The surface that the binder covers on this target, a PqqD family protein from Actinomycetes, joins a stretch of β-strand to a neighbouring helical face and mixes hydrophobic with charged side chains. The binder is a nanobody of 120 residues. All structures and outcomes here are computational, so each effect on binding is predicted, not measured in an experiment.

Target sequence: MYSLSKAITWNDVDDGAVILVHGTGEYLHIDSATCYAVQRLVNGSTLSQLIDELSKRYQEVTPEQLYSDYEDVLRILVGKGILEELQ

Starting nanobody: QVQLQESGGGLVQPGGSLRLSCAASGSISSVIEMGWYRQAPGKQREQVATIASDGRTNYADSVKGRFTISRDNAKNTVYLQMNSLKPEDTAVYYCNANEVFRRGIYFLSWGQGTQVTVSS

In silico complex, binder last:
Amino acid sequence: MYSLSKAITWNDVDDGAVILVHGTGEYLHIDSATCYAVQRLVNGSTLSQLIDELSKRYQEVTPEQLYSDYEDVLRILVGKGILEELQ
Amino acid sequence: QVQLQESGGGLVQPGGSLRLSCAASGSISSVIEMGWYRQAPGKQREQVATIASDGRTNYADSVKGRFTISRDNAKNTVYLQMNSLKPEDTAVYYCNANEVFRRGIYFLSWGQGTQVTVSS
Repeated sequence: MYSLSKAITWNDVDDGAVILVHGTGEYLHIDSATCYAVQRLVNGSTLSQLIDELSKRYQEVTPEQLYSDYEDVLRILVGKGILEELQ
Repeated sequence: QVQLQESGGGLVQPGGSLRLSCAASGSISSVIEMGWYRQAPGKQREQVATIASDGRTNYADSVKGRFTISRDNAKNTVYLQMNSLKPEDTAVYYCNANEVFRRGIYFLSWGQGTQVTVSS
């Protein structure tokens, strides 16, 4: 389970979002696909559920590769203080 | 992450020209796009021009035909040549860079800005 950190500013843009991390002053741009994934996970979907949905959309990428890619994305967003992993 | 320094702003009369420079330093190998944005007092920051690593450019309608963005890869510097300047071009001009960090995640770096004032 994940939640958005309160120590960021999230601004929607044409292709995704621009996120300001308050503590470091860093700006990150995340694309629309990543924004969708974050929204699903913050709203209670599991990573497995998200990957099941995405694998139907992206026929040229294996579910295992999608899972690994989004695990890496989530690790980065938690490490940057954008997401918080709930116990 | 890339660091950006703008220069070349100033005061100019209508019809005049300026050339802005944005020097990039630091970790530049992942930069896929650089651009110029501007913000006038009381207005939102707006895109002026962008240049991708493959050389493709985009311009705001308000500056097409008057402004030219270019890149000197040897100097890691992006330029904005501004011709036929008008009072409505008065703004702080910001350089930015979009750098790939990971699939779907980019660092967005901004310079400190340089003032351009077009006044009679």

Numbering is sequential along each chain, rather than by an antibody scheme. All mutations lie in the nanobody's CDR3 loop, and the partners they touch belong to the target. The starting design, which has no reliable modelled pose, is the initial running best.

## Trial 1: positions 98, 103 and 104

The mutations are asparagine 98 to alanine, arginine 103 to histidine and glycine 104 to arginine, none of whose original contacts can be assigned. The variant ranks worse. It also lacks a dependable pose, so contacts offer no explanation.

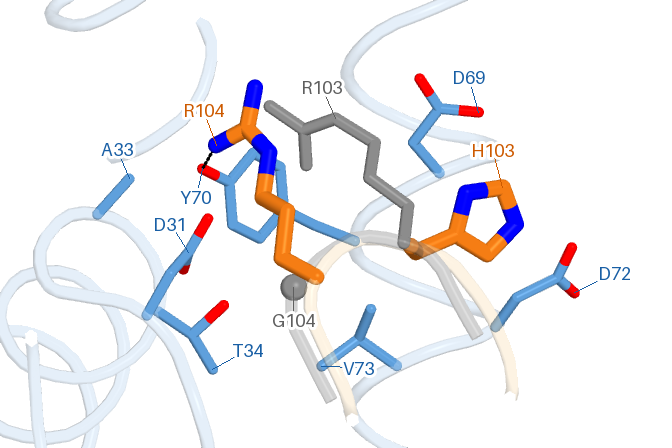
Glycine 104 to arginine and arginine 103 to histidine near target Asp31 and Asp69, with old side chains gray, new ones orange and target residues blue. These views use one predicted model apiece and draw its polar contacts as dashes; a bond that most other predictions lack is treated as absent in the text.

## Trial 2: positions 107 and 108

Phenylalanine 107 to glutamate and leucine 108 to aspartate replace two hydrophobic residues, their partners unknown, with acids. The result is a predicted loss. Placement remains uncertain, and the starting design is retained.

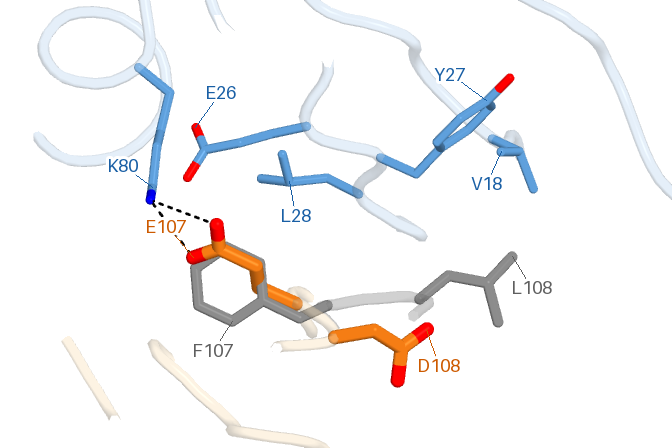
Phenylalanine 107 to glutamate and leucine 108 to aspartate near target Glu26, Tyr27 and Leu28.

## Trial 3: positions 101 and 108

Phenylalanine 101 to leucine and leucine 108 to glycine shrink two residues with no assignable contacts. The variant comes out far ahead in the prediction and becomes the running best. A defined pose emerges, with Leu101 against target Ile76 and Lys80, and Gly108 hydrogen bonded, backbone to backbone, with target Tyr27. Less bulk may let the loop lie along the target's strand, although neither mutation can be credited alone.

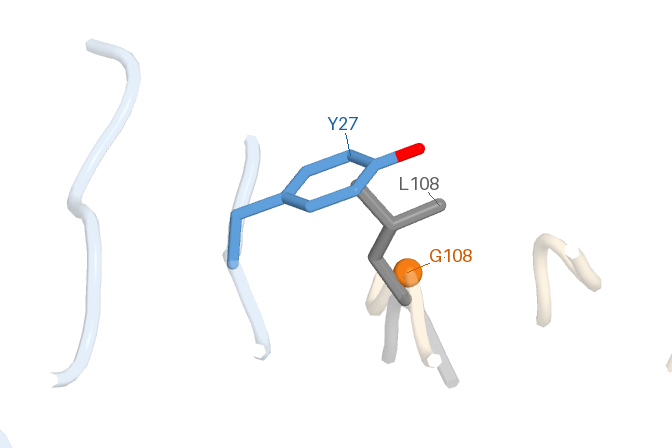
Leucine 108 to glycine beside target Tyr27.

## Trial 4: positions 102 and 107

Arginine 102 to tyrosine alters a residue that forms a salt bridge with target Asp69 and rests on Val73 and Ile76. Phenylalanine 107 to alanine removes a ring lying against target Glu26, Leu28 and Lys80. The pair is predicted to be damaging.

Tyr102 hydrogen bonds to Asp69 and Asp72, but Ala107 cannot reach Lys80. The binder's Ile105 leaves Ile76, its Trp110 loses a hydrogen bond to the Gly25 backbone, and its Glu99 approaches the like-charged Glu26. These costs probably outweigh the new bonds.

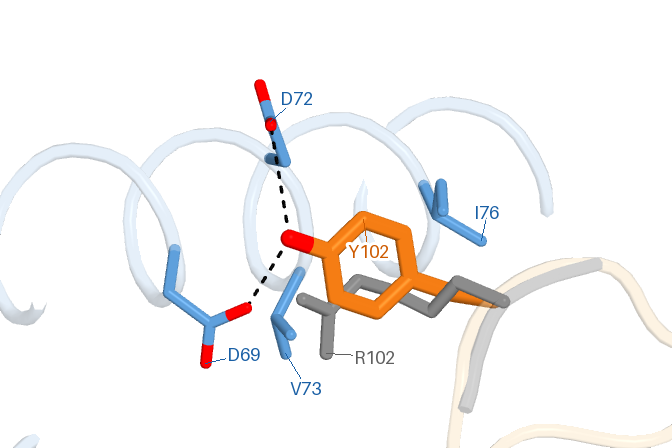
Arginine 102 to tyrosine among target Asp69, Asp72, Val73 and Ile76.

## Trial 5: positions 102, 104 and 109

This trial combines arginine 102 to histidine, glycine 104 to lysine and serine 109 to threonine. Arg102 pairs with target Asp69, Gly104 bonds to the Asp31 backbone, and Ser109 grazes Glu26. The design ranks far worse. Its pose becomes uncertain, obscuring which change is responsible.

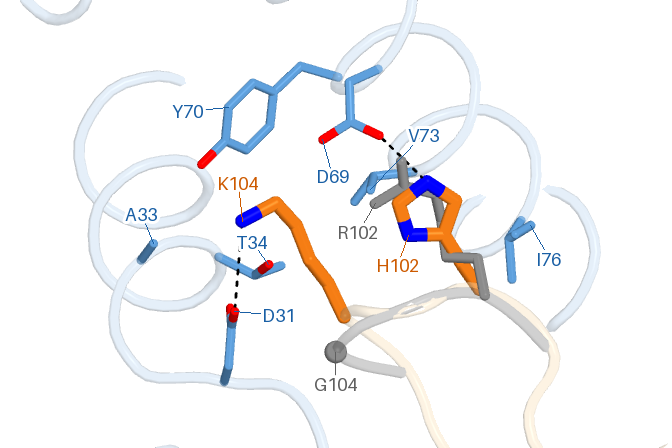
Glycine 104 to lysine and arginine 102 to histidine near target Asp31, Asp69 and Val73.

## Trial 6: positions 107 and 109

Phenylalanine 107 to tyrosine adds a hydroxyl to the ring on target Leu28, while serine 109 to arginine enlarges a residue that brushes Glu26. A large predicted loss follows. No reliable pose remains, perhaps because one of these sites has little spare room.

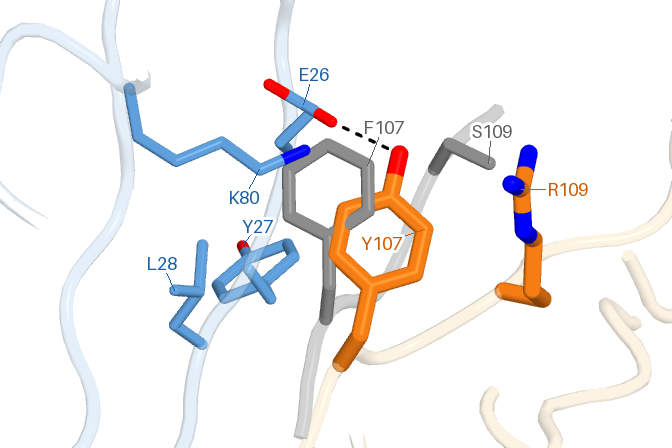
Phenylalanine 107 to tyrosine and serine 109 to arginine near target Glu26, Leu28 and Lys80.

## Trial 7: positions 106 and 107

Tyrosine 106 to leucine changes a residue that lies against target His29 and bonds to its backbone. Phenylalanine 107 to glutamate replaces the ring touching Glu26, Leu28 and Lys80. The variant falls far behind in the prediction and cannot be placed confidently. An acid plausibly suits neither the hydrophobic Leu28 nor the acidic Glu26.

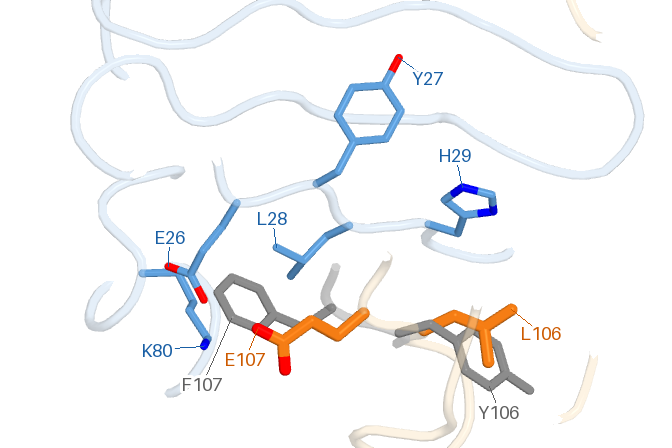
Phenylalanine 107 to glutamate and tyrosine 106 to leucine near target Glu26, Leu28 and His29.

## Trial 8: positions 102 and 109

Arginine 102 to valine replaces the partner of target Asp69, and serine 109 to tryptophan adds bulk at the light contact with Glu26. Together they are predicted to be severely damaging. The pose is unresolved; the valine side chain's inability to hydrogen bond with Asp69 may contribute.

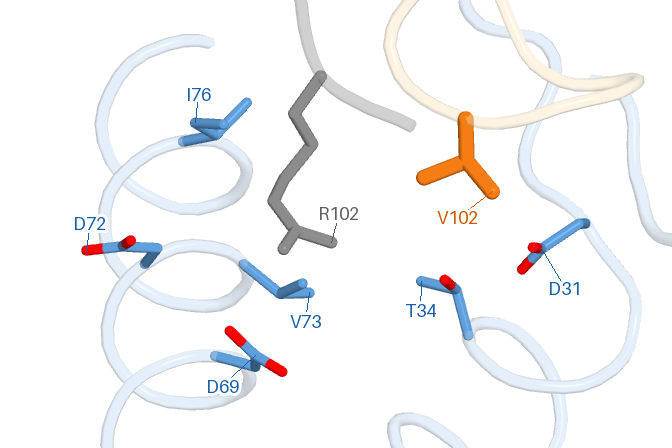
Arginine 102 to valine near target Asp69, Val73 and Ile76.

## Trial 9: positions 104, 106 and 107

Glycine 104 to lysine and tyrosine 106 to threonine affect the residues bonded to the target backbone at Asp31 and His29. Phenylalanine 107 to glutamine accompanies them, at the contact with Leu28. This combination ranks far worse. With no trustworthy pose, lost aromatic packing is only a possible cause.

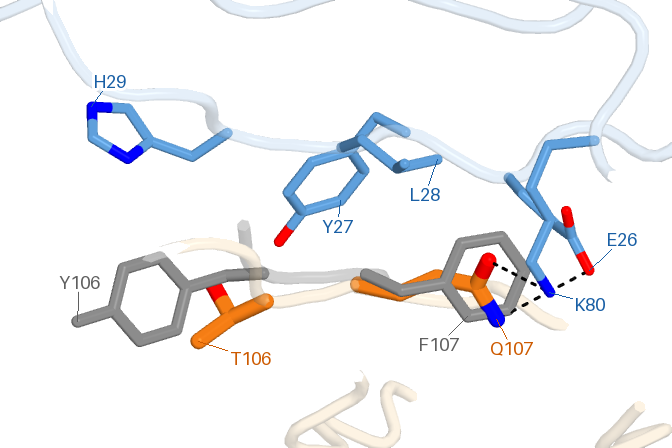
Phenylalanine 107 to glutamine and tyrosine 106 to threonine near target Glu26, Leu28 and His29.

## Trial 10: positions 100, 104 and 107

Valine 100 to arginine, at a site without lasting target contact, joins glycine 104 to lysine and phenylalanine 107 to glutamine, at the contacts with target Asp31 and Leu28. The predicted loss is large. The pose is again uncertain, and the two mutations shared with trial 9 cannot be separated.

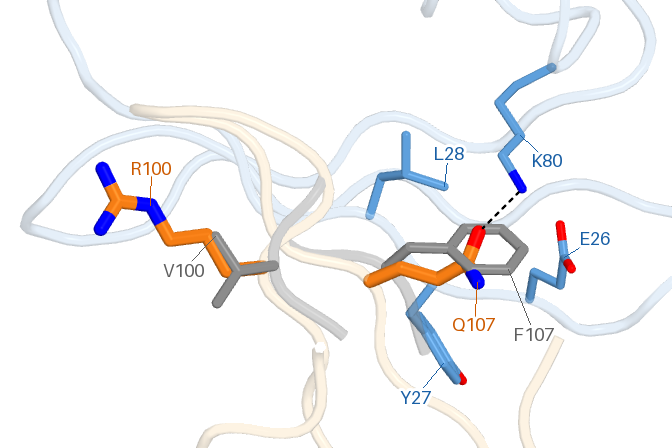
Phenylalanine 107 to glutamine and valine 100 to arginine, with target Glu26, Leu28 and Lys80.

## Trial 11: positions 102, 104 and 106

Arginine 102 to histidine, glycine 104 to lysine and tyrosine 106 to threonine alter the partners of target Asp69, Asp31 and His29, respectively. The variant comes out ahead in the prediction, and all three mutations enter the running best.

His102 hydrogen bonds to Asp69 and still covers Val73 and Ile76. Lys104 keeps its backbone bond, adds a salt bridge to Asp31 and lies against Tyr70 and Val73. Thr106, a residue well suited to strands, preserves the backbone bond to His29. The binder's Arg103 takes up the salt bridge with Asp69, and its Ile105 gains Leu28 and Leu77. Fuller packing may explain the gain. Each mutation has also appeared in a losing variant, so context evidently matters.

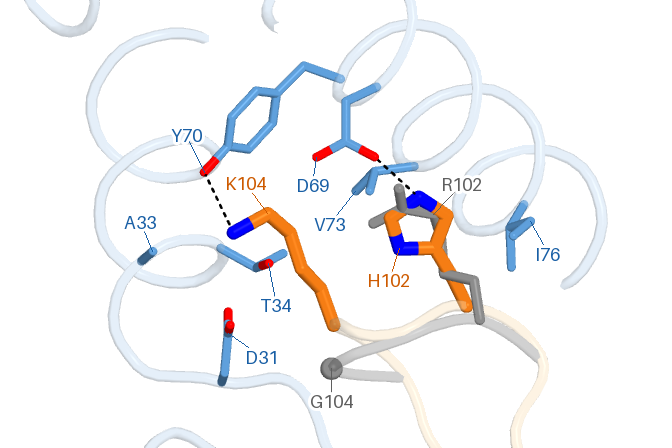
Glycine 104 to lysine and arginine 102 to histidine near target Asp31, Asp69, Tyr70 and Val73.

## Trial 12: positions 105 and 106

Isoleucine 105 to phenylalanine enlarges a side chain nestled among target Leu28, Ile30, Val73, Ile76 and Leu77. Threonine 106 to tyrosine restores the original residue opposite His29. The design ranks far worse and has no settled pose. Since Tyr106 is compatible with a pose in trial 3, crowding at position 105 seems the likelier cause.

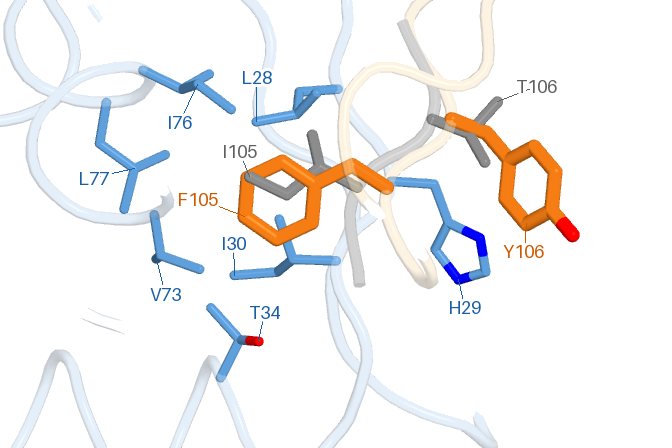
Isoleucine 105 to phenylalanine and threonine 106 to tyrosine near target Leu28, His29, Ile30 and Val73.

## Trial 13: positions 104, 105 and 108

Lysine 104 to threonine, isoleucine 105 to alanine and glycine 108 to proline change the residues engaging target Asp31, the hydrophobic cluster and the Tyr27 backbone. The set is predicted to be very damaging. No pose is dependable, but alanine would likely underfill the cluster, and proline has no amide hydrogen for strand pairing.

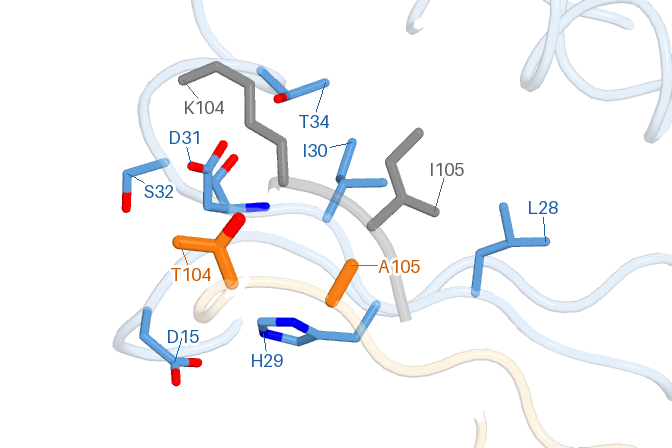
Lysine 104 to threonine and isoleucine 105 to alanine near target Leu28, Ile30 and Asp31.

## Trial 14: positions 102, 103 and 109

Histidine 102 to asparagine and arginine 103 to threonine replace both partners of target Asp69, while serine 109 to glutamate changes the residue skimming Glu26. The variant comes out far behind in the prediction. Its placement is uncertain, though removing positive charge and adding an acid may be unfavourable on this acidic surface.

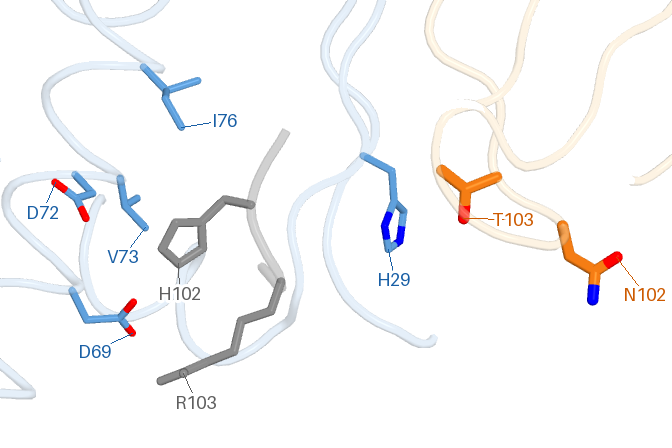
Histidine 102 to asparagine and arginine 103 to threonine near target Asp69, Asp72 and Val73.

## Trial 15: positions 98 and 103

Asparagine 98 to isoleucine changes a residue hydrogen bonded to target Tyr27, and arginine 103 to proline changes one salt-bridged to Asp69. The result is a predicted gain, and both are carried forward. Ile98 only brushes Tyr27, and Pro103 has no persistent partner, so contacts do not explain the improvement. Proline may stiffen the loop in a suitable shape.

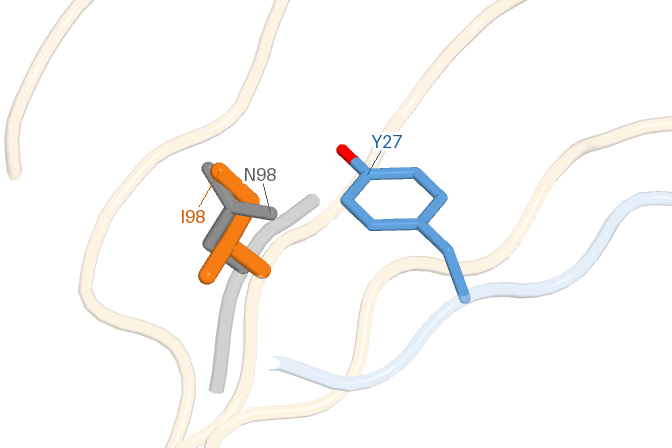
Asparagine 98 to isoleucine beside target Tyr27.

## Trial 16: positions 106 and 107

Threonine 106 to asparagine and phenylalanine 107 to serine alter the residues on target His29 and on Glu26, Leu28 and Lys80. The pair ranks far worse. Asn106 keeps the backbone bond and Ser107 hydrogen bonds to Glu26, but the ring's packing disappears. Framework residues Gln1 and Trp110 also lose their bonds to target Lys80 and Gly25, suggesting that this end of the interface loosens.

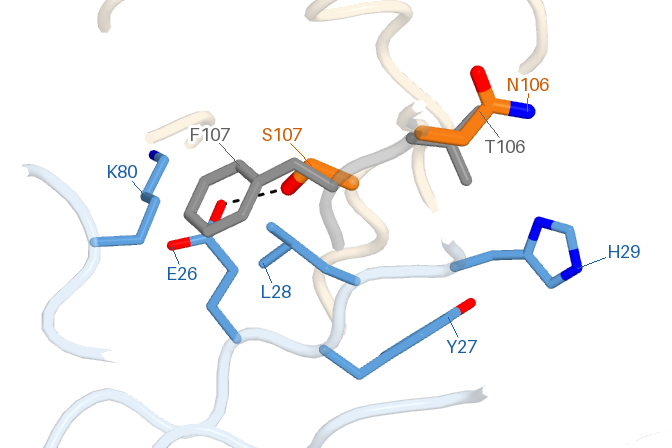
Phenylalanine 107 to serine and threonine 106 to asparagine near target Glu26, Leu28, His29 and Lys80.

## Trial 17: positions 98, 107 and 109

Isoleucine 98 to valine and serine 109 to leucine vary the light contacts with target Tyr27 and Glu26, while phenylalanine 107 to serine removes the ring on Leu28. The prediction shows a large loss. Val98 loses contact, Ser107 bonds to Glu26 and Leu109 leans on it. As in trial 4, the binder's Glu99 nears Glu26 and its Trp110 releases Gly25, which points to the missing ring as a common cause.

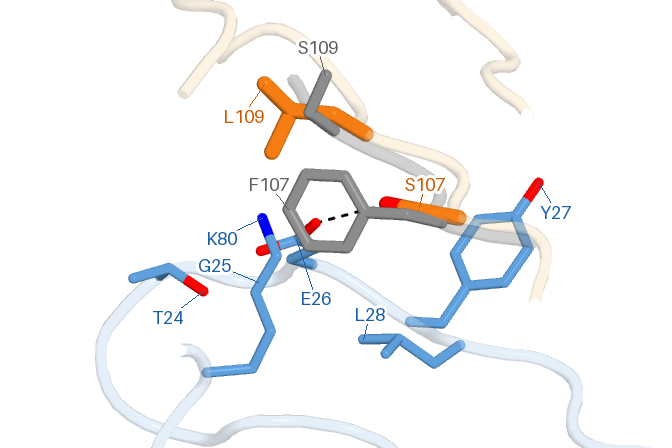
Phenylalanine 107 to serine and serine 109 to leucine near target Gly25, Glu26 and Leu28.

## Trial 18: positions 98 and 106

Isoleucine 98 to threonine and threonine 106 to alanine trim the residues that graze target Tyr27 and pair with His29. The variant comes out behind in the prediction. Both contacts persist and so do not account for the loss, although alanine's weaker preference for strands might.

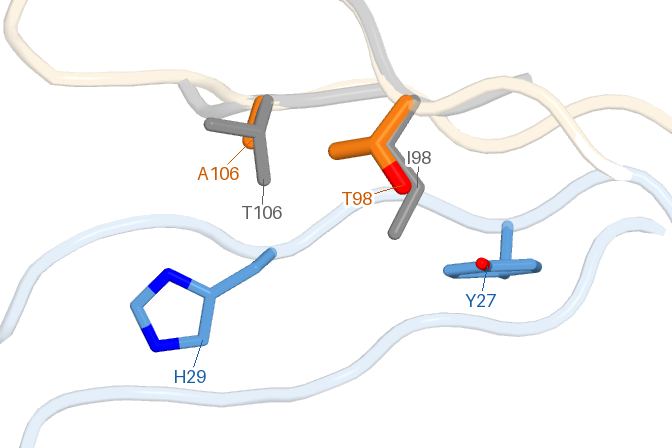
Threonine 106 to alanine and isoleucine 98 to threonine near target His29 and Tyr27.

## Trial 19: positions 105, 106 and 107

Isoleucine 105 to glutamine, threonine 106 to serine and phenylalanine 107 to arginine change the residues in the target's hydrophobic cluster, opposite His29 and over Leu28. The design ranks far worse. It has no reliable pose, plausibly because polar groups replace both hydrophobic anchors.

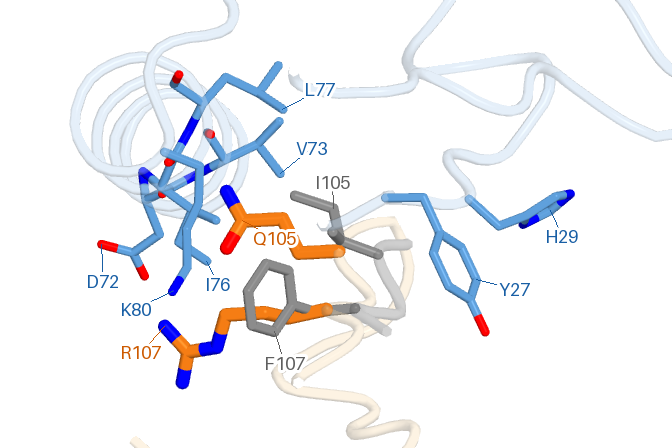
Isoleucine 105 to glutamine and phenylalanine 107 to arginine near target Val73, Ile76, Leu77 and Lys80.

## What the target wants

The best design overall comes from trial 15 and includes the mutations of trials 3 and 11. It ranks far better than the start and has a confidently modelled interface.

Final nanobody: QVQLQESGGGLVQPGGSLRLSCAASGSISSVIEMGWYRQAPGKQREQVATIASDGRTNYADSVKGRFTISRDNAKNTVYLQMNSLKPEDTAVYYCNAIEVLHPKITFGSWGQGTQVTVSS

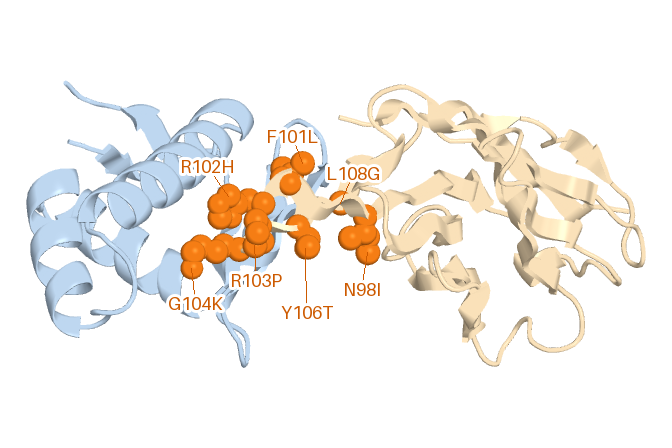
The final complex, with the target pale blue, the binder pale orange and side chains that differ from the start as orange spheres.

The predictions favour a CDR3 that pairs with the target's strand, through backbone bonds from Lys104, Thr106 and Gly108 to target Asp31, His29 and Tyr27. Position 105 suits a medium, branched hydrophobic side chain between strand and helix, and position 107 a phenylalanine over target Leu28. Against the helix, the favoured residues are leucine at 101, histidine at 102 to hydrogen bond with Asp69, and a long lysine at 104 reaching Tyr70 and Val73. Ile98 and Pro103 are favoured as a pair despite little contact, while the binder's Gln1, Asn96 and Trp110 add hydrogen bonds at the margins.

Because mutations always come in groups, these preferences remain inferences. The predictions argue against replacing Ile105 or Phe107, against proline or bulk at 108, and against residues larger than serine at 109. They do not favour trading hydrophobic packing for extra polar contacts.